Target, a winged helix-turn-helix transcriptional regulator (possibly a single domain of it): MDTMQKLSQERVEFAANMFKLLGHPLRLRIVELLDLQGEMTVTEIQTAVEEPQSTVSIYLNRMKTVGLLTSRREGNQSFYTLAEPKLRTLLDCLRGCPLDE

Starting binder, a nanobody: QVQLVESGGGLVQAGGSLRLSCAASGYTSSIGAIGWFRQAPGKEREGVAAMISRSGETLYADSVKGRFTISRDKGKNTVYLQMDSLKPEDTATYYCAAIVRTRSGTLEVQWGQGTQVTVSS

Co-folded model of the target and the binder:
């Protein structure tokens, strides 16, 4: 895969992630939180967004299914992170920061 | 702070065309992206087309690619959705939505009121 093809795929992935966020305000809040904090447990996310655990768990599972988040298990806890570094670039673009100068 | 008003919906026969408009007003410089969503009765709201405000880049759901085109007026805060080769499956309420920046630097979503598109067979 050459450099130009990789750049085209990156733009497609960037656009697809934007659709996943636009229709779901809680998803946008969770993504922004993980962008700031990095990796968080379900309880940490629940506390930060001030929503019931059942609601947060449903959103996290769906966000993982659609490719926004990944998770890992350590003991009895699940830790969530953003699935792709490029998702942070999307957030910066939406905030008005340059993607690349 | 940002208001979005859709227009252009209506009844059209399959194979026909419609053009939707979304006029943005208020603090429109805060819009990072703007686009169209649709919701049919009993279904989840789904993304249709969107445009990144800064770059003008466009994106489309697979189900509408090649049939729908998002565009904007040069120098205006109006975004359009040209819908060609309409199918009964395109029947839905179409919403304009924008991702806007708050003063604190966070992102929020603003929605329009929706406009009905009905495609008869």
């Amino acid at each position: 895969m050459d450099t130009m093809q990789k750049l085209s795929q990156e733009r497609v992935e960037f656009a697809a992630n934007m659709f996943k966020l636009l229709g779901h305000p809680l998803r946008l809040r969770i993504v922004e939180l993980l962008d700031l904090q990095g990796e968080m447990t379900v309880t940490e996310i629940q506390t930060a967004v001030e929503e019931p655990q059942s609601t947060v768990s449903i959103y996290l599972n769906r966000m993982k299914t659609v490719g926004l988040l990944t998770s890992r298990r350590e003991g009895n806890q699940s830790f969530y992170t953003l699935a792709e570094p490029k998702l942070r670039t999307l957030l910066d673009c939406l905030r008005g920061c340059p993607l690349d100068e | 702070q940002v208001q979005l008003v859709e227009s252009g919906g209506g009844l059209v026969q399959a194979g026909g065309s419609l053009r939707l408009s979304c006029a943005a007003s208020g603090y429109t410089s805060s819009i990072g992206a703007i686009g169209w969503f649709r919701q049919a009765p009993g279904k989840e709201r789904e993304g249709v087309a969107a445009m990144i405000s800064r770059s003008g880049e466009t994106l489309y759901a697979d189900s509408v690619k090649g049939r729908f085109t998002i565009s904007r007026d040069k120098g205006k805060n109006t975004v359009y959705l040209q819908m060609d080769s309409l199918k009964p499956e395109d029947t839905a309420t179409y919403y304009c939505a924008a991702i806007v920046r708050t003063r604190s630097g966070t992102l929020e979503v603003q929605w329009g009121q929706g406009t009905q598109v009905t495609v008869s067979s």

The site was largely helical and hydrophobic, taking in the target's Met18, Phe19, Leu22, Leu28 and Leu94, with charged residues such as Glu32 and a C-terminal loop alongside. The binder met it with all three CDRs and with framework residues Phe37 and Trp111 (numbering is sequential, not an antibody scheme). Nothing was measured: every structure and binding effect here is a computational prediction.

The first candidate was L107H in CDR3, where Leu107 lay against the target's Leu28, Glu32, Leu94 and Arg95 and hydrogen-bonded to Glu32 through its backbone. Predicted binding was down from the starting design. The variant could not be placed reliably on the target; a polar ring probably suited the neighbouring leucines poorly.

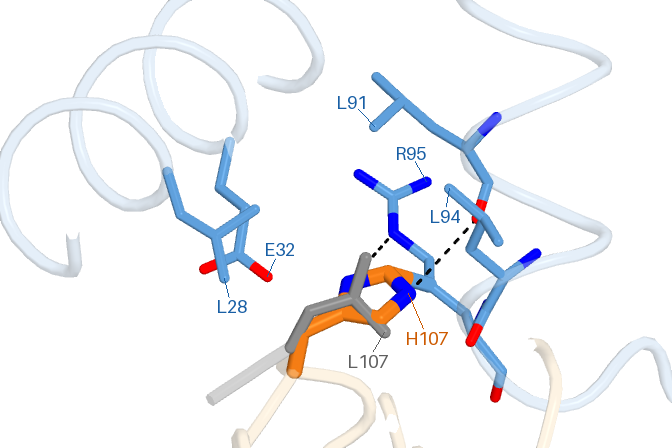
L107H near the target's Leu28, Glu32, Leu94 and Arg95, with the old side chain gray, the new one orange and target residues blue. Throughout, dashed lines are the polar contacts of just the one model drawn; some don't hold up in repeat predictions, and the text doesn't count them.

A33V changed a CDR1 alanine that rested on the target's Met18. The modelled interaction lost strength against the starting design. No dependable binding mode emerged, perhaps because valine branches so close to the backbone.

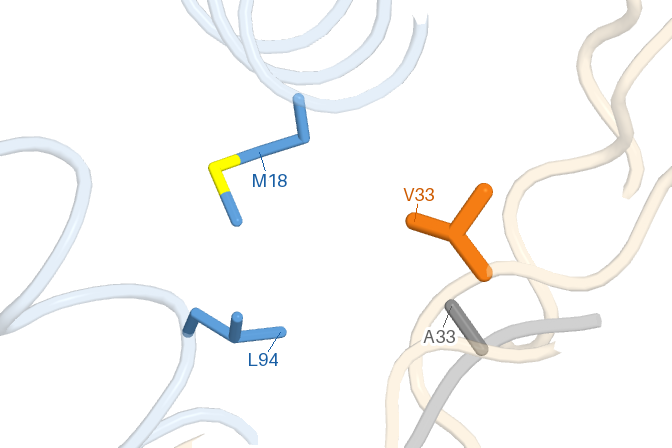
A33V with the target's Met18 and Leu94.

Next came A33P+I99W+E108D. Ala33 touched the target's Met18, while in CDR3 Ile99 contacted Leu22 and Leu94 and Glu108 grazed Leu28. The binder was predicted to bind tighter, and this became the working design.

The binder settled in a different position. Pro33 now met the target's Cys93 and Leu94, and Asp108 brushed Pro25. Trp99 kept the isoleucine's partners and added a hydrogen bond to the Leu22 backbone, as an indole can do while burying a broad nonpolar face. Elsewhere, binder Ile52 moved from Phe14 and Met18 to Leu90, Asp62 reached Val12, and Arg101 traded its packing against Arg95 for a salt bridge with Glu32. The gain could not be assigned to any one change.

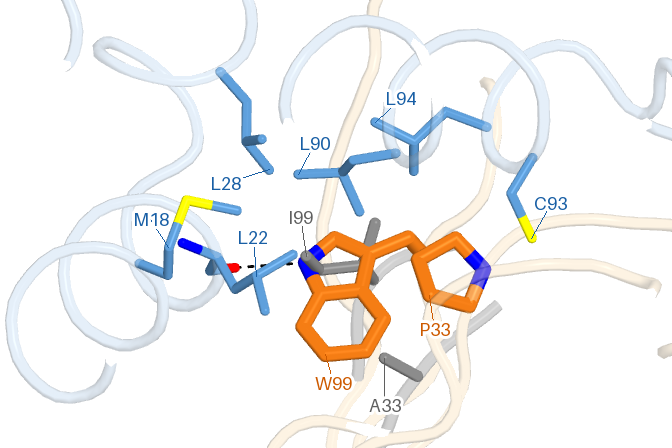
I99W and A33P among the target's Met18, Leu22, Cys93 and Leu94.

P33Y replaced the proline lying against the target's Cys93 and Leu94. The computed interaction weakened sharply. The complex was too uncertain to read, but a large, rigid ring may not have fitted against that helix.

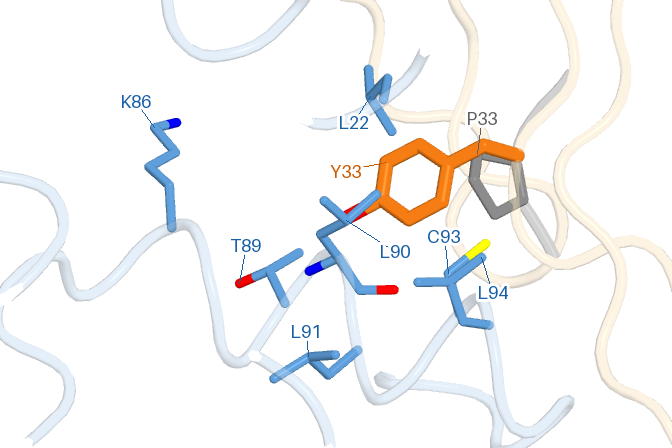
P33Y laid onto the working design's pose, near the target's Leu90, Cys93 and Leu94.

E57K reversed the charge of a CDR2 glutamate that only skimmed the target's Lys86 and Thr89. Predicted binding was far down, with no reliable placement. Repulsion from Lys86 may have contributed, though such light contacts hardly explained so large a loss.

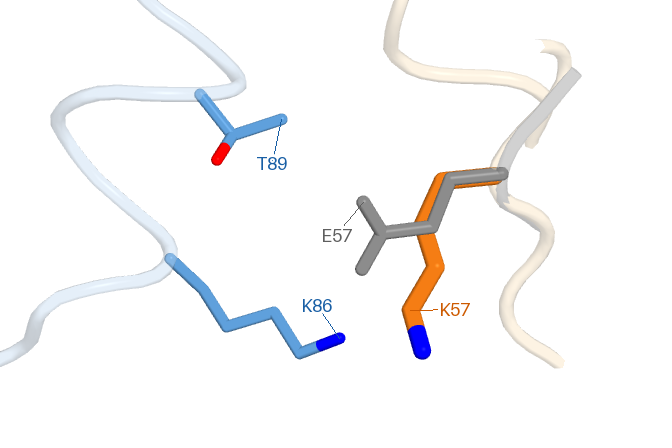
E57K overlaid on the working design's pose, beside the target's Lys86 and Thr89.

A50V enlarged a CDR2 alanine that sat against the target's Phe19. Expected binding was much lower, and the docking was unresolved. The alanine's methyl group probably already filled the space beside the ring.

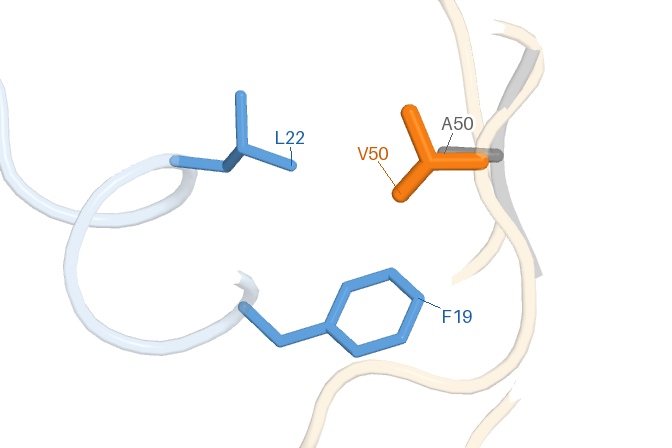
A50V on the working design's pose, with the target's Phe19 and Leu22.

L107W changed the leucine that now contacted the target's Leu28 and Leu94. Modelled binding fell steeply, leaving no trustworthy arrangement. Together with the histidine result, this suggested that the spot preferred an aliphatic side chain to a ring.

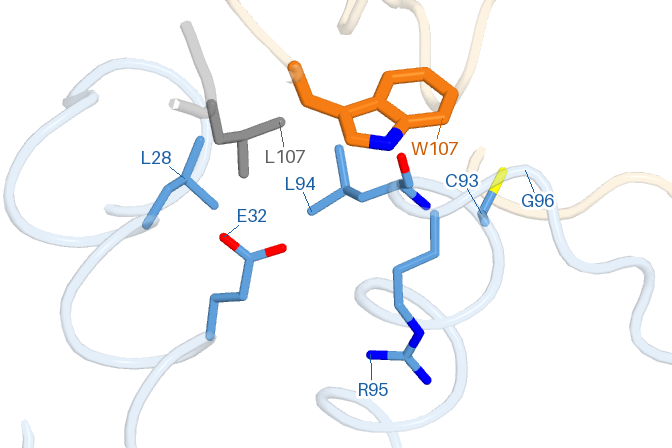
L107W laid onto the working design's pose, near the target's Leu28, Glu32 and Leu94.

S30H+S55R+D108G involved every CDR. Ser30 brushed the target's Gly96, Ser55 had no lasting partner, and Asp108 grazed Pro25. The predicted interaction lost much of its strength. The binder found no convincing position, and the faint original contacts did not reveal which change was responsible.

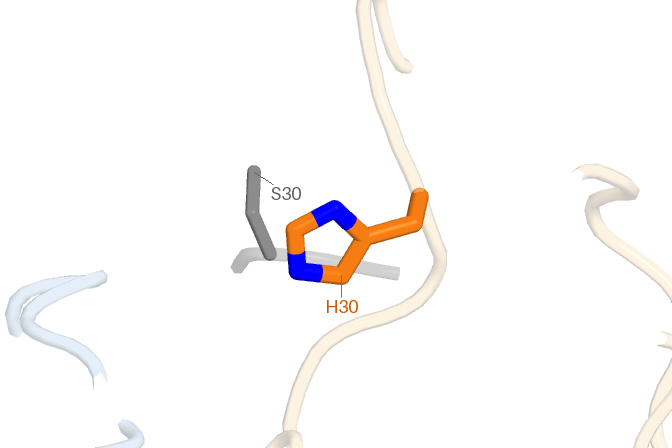
S30H overlaid on the working design's pose, with no target residue close enough to draw.

P33M+I52Q replaced Pro33, against the target's Cys93 and Leu94, and CDR2's Ile52, against Leu90. The binder was expected to bind about as before, so the working design was kept. In a shifted arrangement, Met33 reached Leu22, Leu90 and Leu94, and Gln52 met Cys93. Binder Arg101 lost its Glu32 salt bridge and returned to Arg95, while Leu107 regained its backbone hydrogen bond to Glu32. Gains and losses may have cancelled, and position 33 evidently had room for a long side chain if it was flexible.

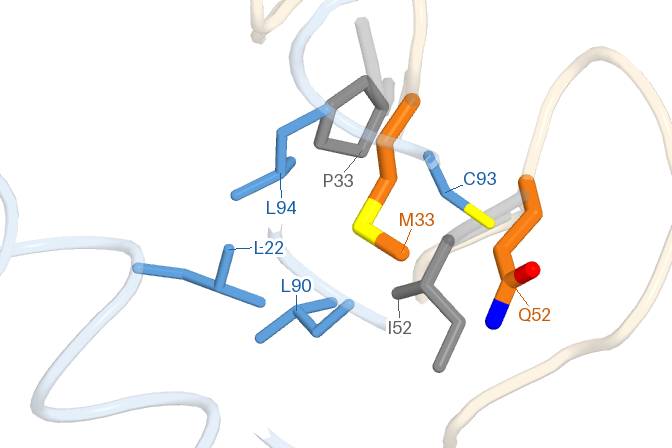
P33M and I52Q with the target's Leu22, Leu90, Cys93 and Leu94.

In I34M+R54S, CDR1's Ile34 had no persistent target contact and CDR2's Arg54 just reached the target's Cys93. The computed interaction strengthened, and both changes entered the working design. Neither new residue held a contact of its own. Instead, binder Arg101 picked up Cys97, Thr106 met Arg29 and Trp111 returned to Gly23, while Pro33 let go of Cys93. The benefit was presumably indirect, perhaps through how the loops settled, and could not be divided between the changes.

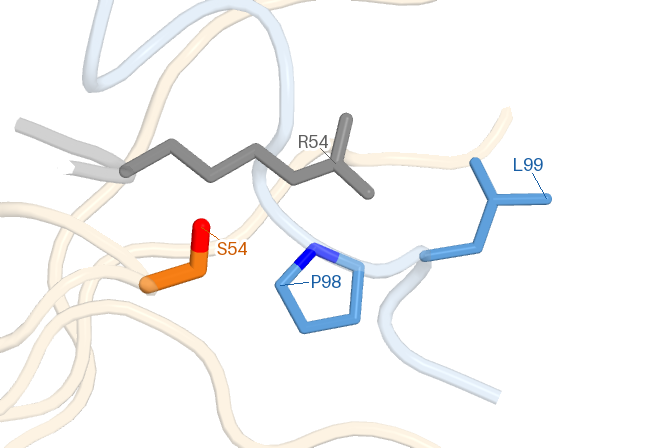
R54S with the target's Pro98 and Leu99.

W99V removed the tryptophan that lay against the target's Leu22 and Leu94 and hydrogen-bonded to the Leu22 backbone. Predicted binding was sharply down, and no credible complex formed. Valine has neither the reach nor a side-chain donor, and probably left a gap between the leucines.

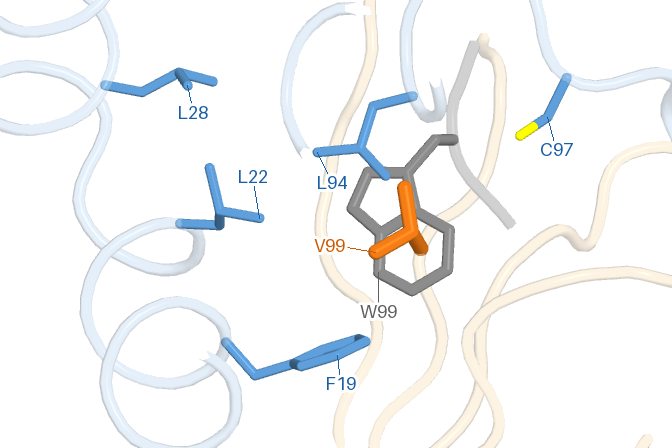
W99V among the target's Phe19, Leu22, Leu28 and Leu94.

Y27K+E57D changed CDR1's Tyr27, which rested on the target's Pro98, and Glu57, by then lightly touching Cys93. Expected binding was far lower. The binder moved, and neither new residue kept a steady partner. Binder Val2 and Val100 both lost hold of Asp100, and Phe37 left Leu22. Losing the ring against Pro98 may have released the target's C-terminal loop, but the shorter acid at 57 could also have mattered.

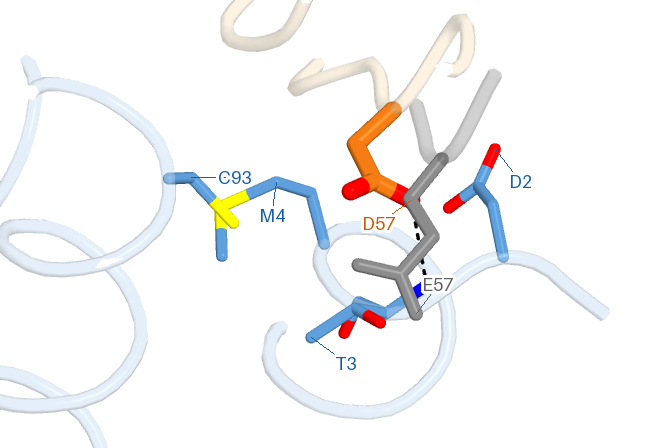
E57D with the target's Asp2, Thr3, Met4 and Cys93.

V100A+R101I altered adjacent CDR3 residues. Val100 touched the target's Asp100; Arg101 formed a salt bridge with Glu32, lay along Cys97 and Leu99, and made backbone-to-backbone hydrogen bonds with Pro98 and Asp100. Modelled binding dropped heavily, with no well-defined placement. Isoleucine cannot form the salt bridge and alanine offers less surface, so either or both may have loosened the grip on this region.

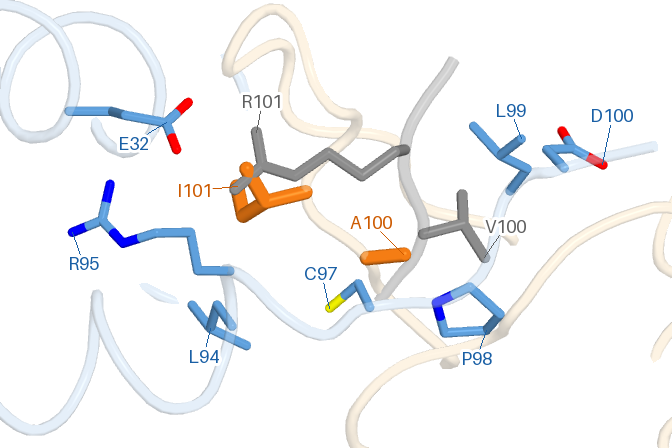
R101I and V100A on the working design's pose, beside the target's Glu32 and its loop from Cys97 to Asp100.

W99Y put a different aromatic in place of the tryptophan that contacted the target's Leu22 and Leu94 and bonded to the Leu22 backbone. The predicted interaction lost a great deal of strength, and its geometry was uncertain. Tyrosine can also donate a hydrogen bond, but from a different place on a narrower ring, so the indole's particular shape seemed to matter.

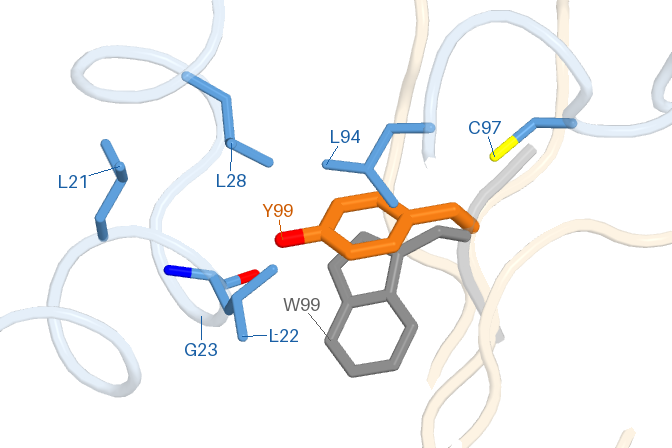
W99Y laid onto the working design's pose, near the target's Leu22, Gly23 and Leu94.

S53L replaced a CDR2 serine lying against the target's Cys93. The binder was expected to bind far more loosely and could not be positioned with confidence. Leucine may have crowded the cysteine or distorted the CDR2 loop.

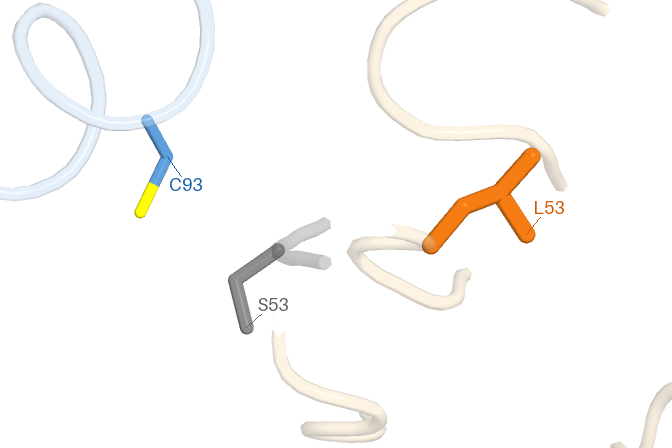
S53L overlaid on the working design's pose, next to the target's Cys93.

I52M changed the isoleucine that contacted the target's Leu90. The computed interaction strengthened, and the change joined the working design. Met52 kept Leu90 and also reached Leu22, Cys93 and Leu94, although binder Arg101 slipped off Cys97. A longer, unbranched nonpolar chain apparently followed this hydrophobic surface more closely, and here a single change accounted for the gain.

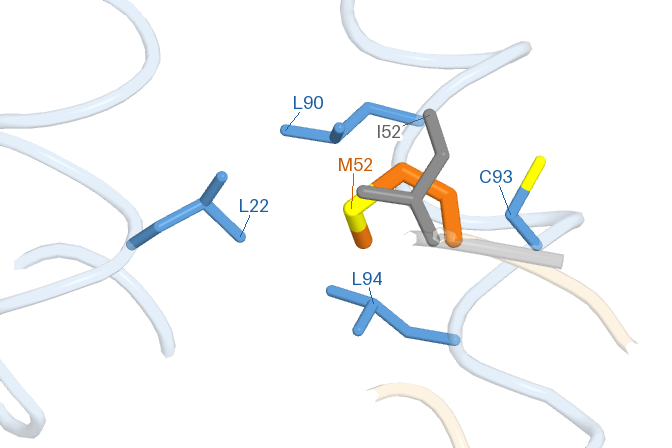
I52M among the target's Leu22, Leu90, Cys93 and Leu94.

W99V+R101A+L107F changed CDR3 at Trp99, against the target's Leu22 and Leu94; at Arg101, bonded to Glu32, Pro98 and Asp100; and at Leu107, against Glu32, Leu94 and Cys97. Predicted binding was far down, with no dependable complex. W99V alone had already caused a large predicted loss, so the missing salt bridge and the ring at 107 could not be judged separately.

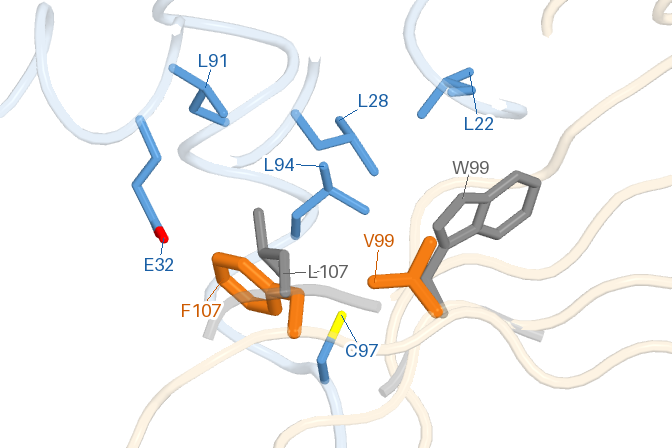
L107F and W99V on the working design's pose, near the target's Leu22, Leu28, Glu32 and Leu94.

The best design overall carried A33P+I34M+I52M+R54S+I99W+E108D. It was predicted to bind far better than the start, with a confidently modelled interface.

Final sequence: QVQLVESGGGLVQAGGSLRLSCAASGYTSSIGPMGWFRQAPGKEREGVAAMMSSSGETLYADSVKGRFTISRDKGKNTVYLQMDSLKPEDTATYYCAAWVRTRSGTLDVQWGQGTQVTVSS

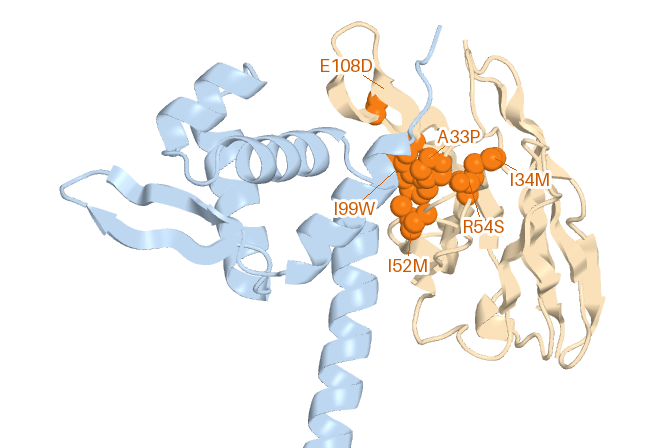
The whole final complex, with the target pale blue, the binder pale orange and side chains that differ from the start as orange spheres.

The predictions favored a binder that covered the target's Leu22, Leu90 and Leu94 with closely fitted nonpolar side chains: tryptophan at 99, also bonding to the Leu22 backbone, flexible methionine at 52, proline at 33 and leucine at 107. Methionine at 33 was tolerated alongside Gln52. Around the target's Phe19, they favored a small Ala50, flanked by Phe37 and Leu59. At the edge, the best design paired Arg101 with the target's Glu32 and held the C-terminal loop through Val2, Tyr27, Thr28, Val100, Gln110 and the Arg101 backbone, though none of these was tested alone.

The predictions argued against rings at 107, valine or tyrosine at 33 or 99, added bulk at 50 or 53, and lysine at 57. Extra hydrophobic size was favored only where its shape appeared to match the target, and even lightly touching positions could not be assumed free to change.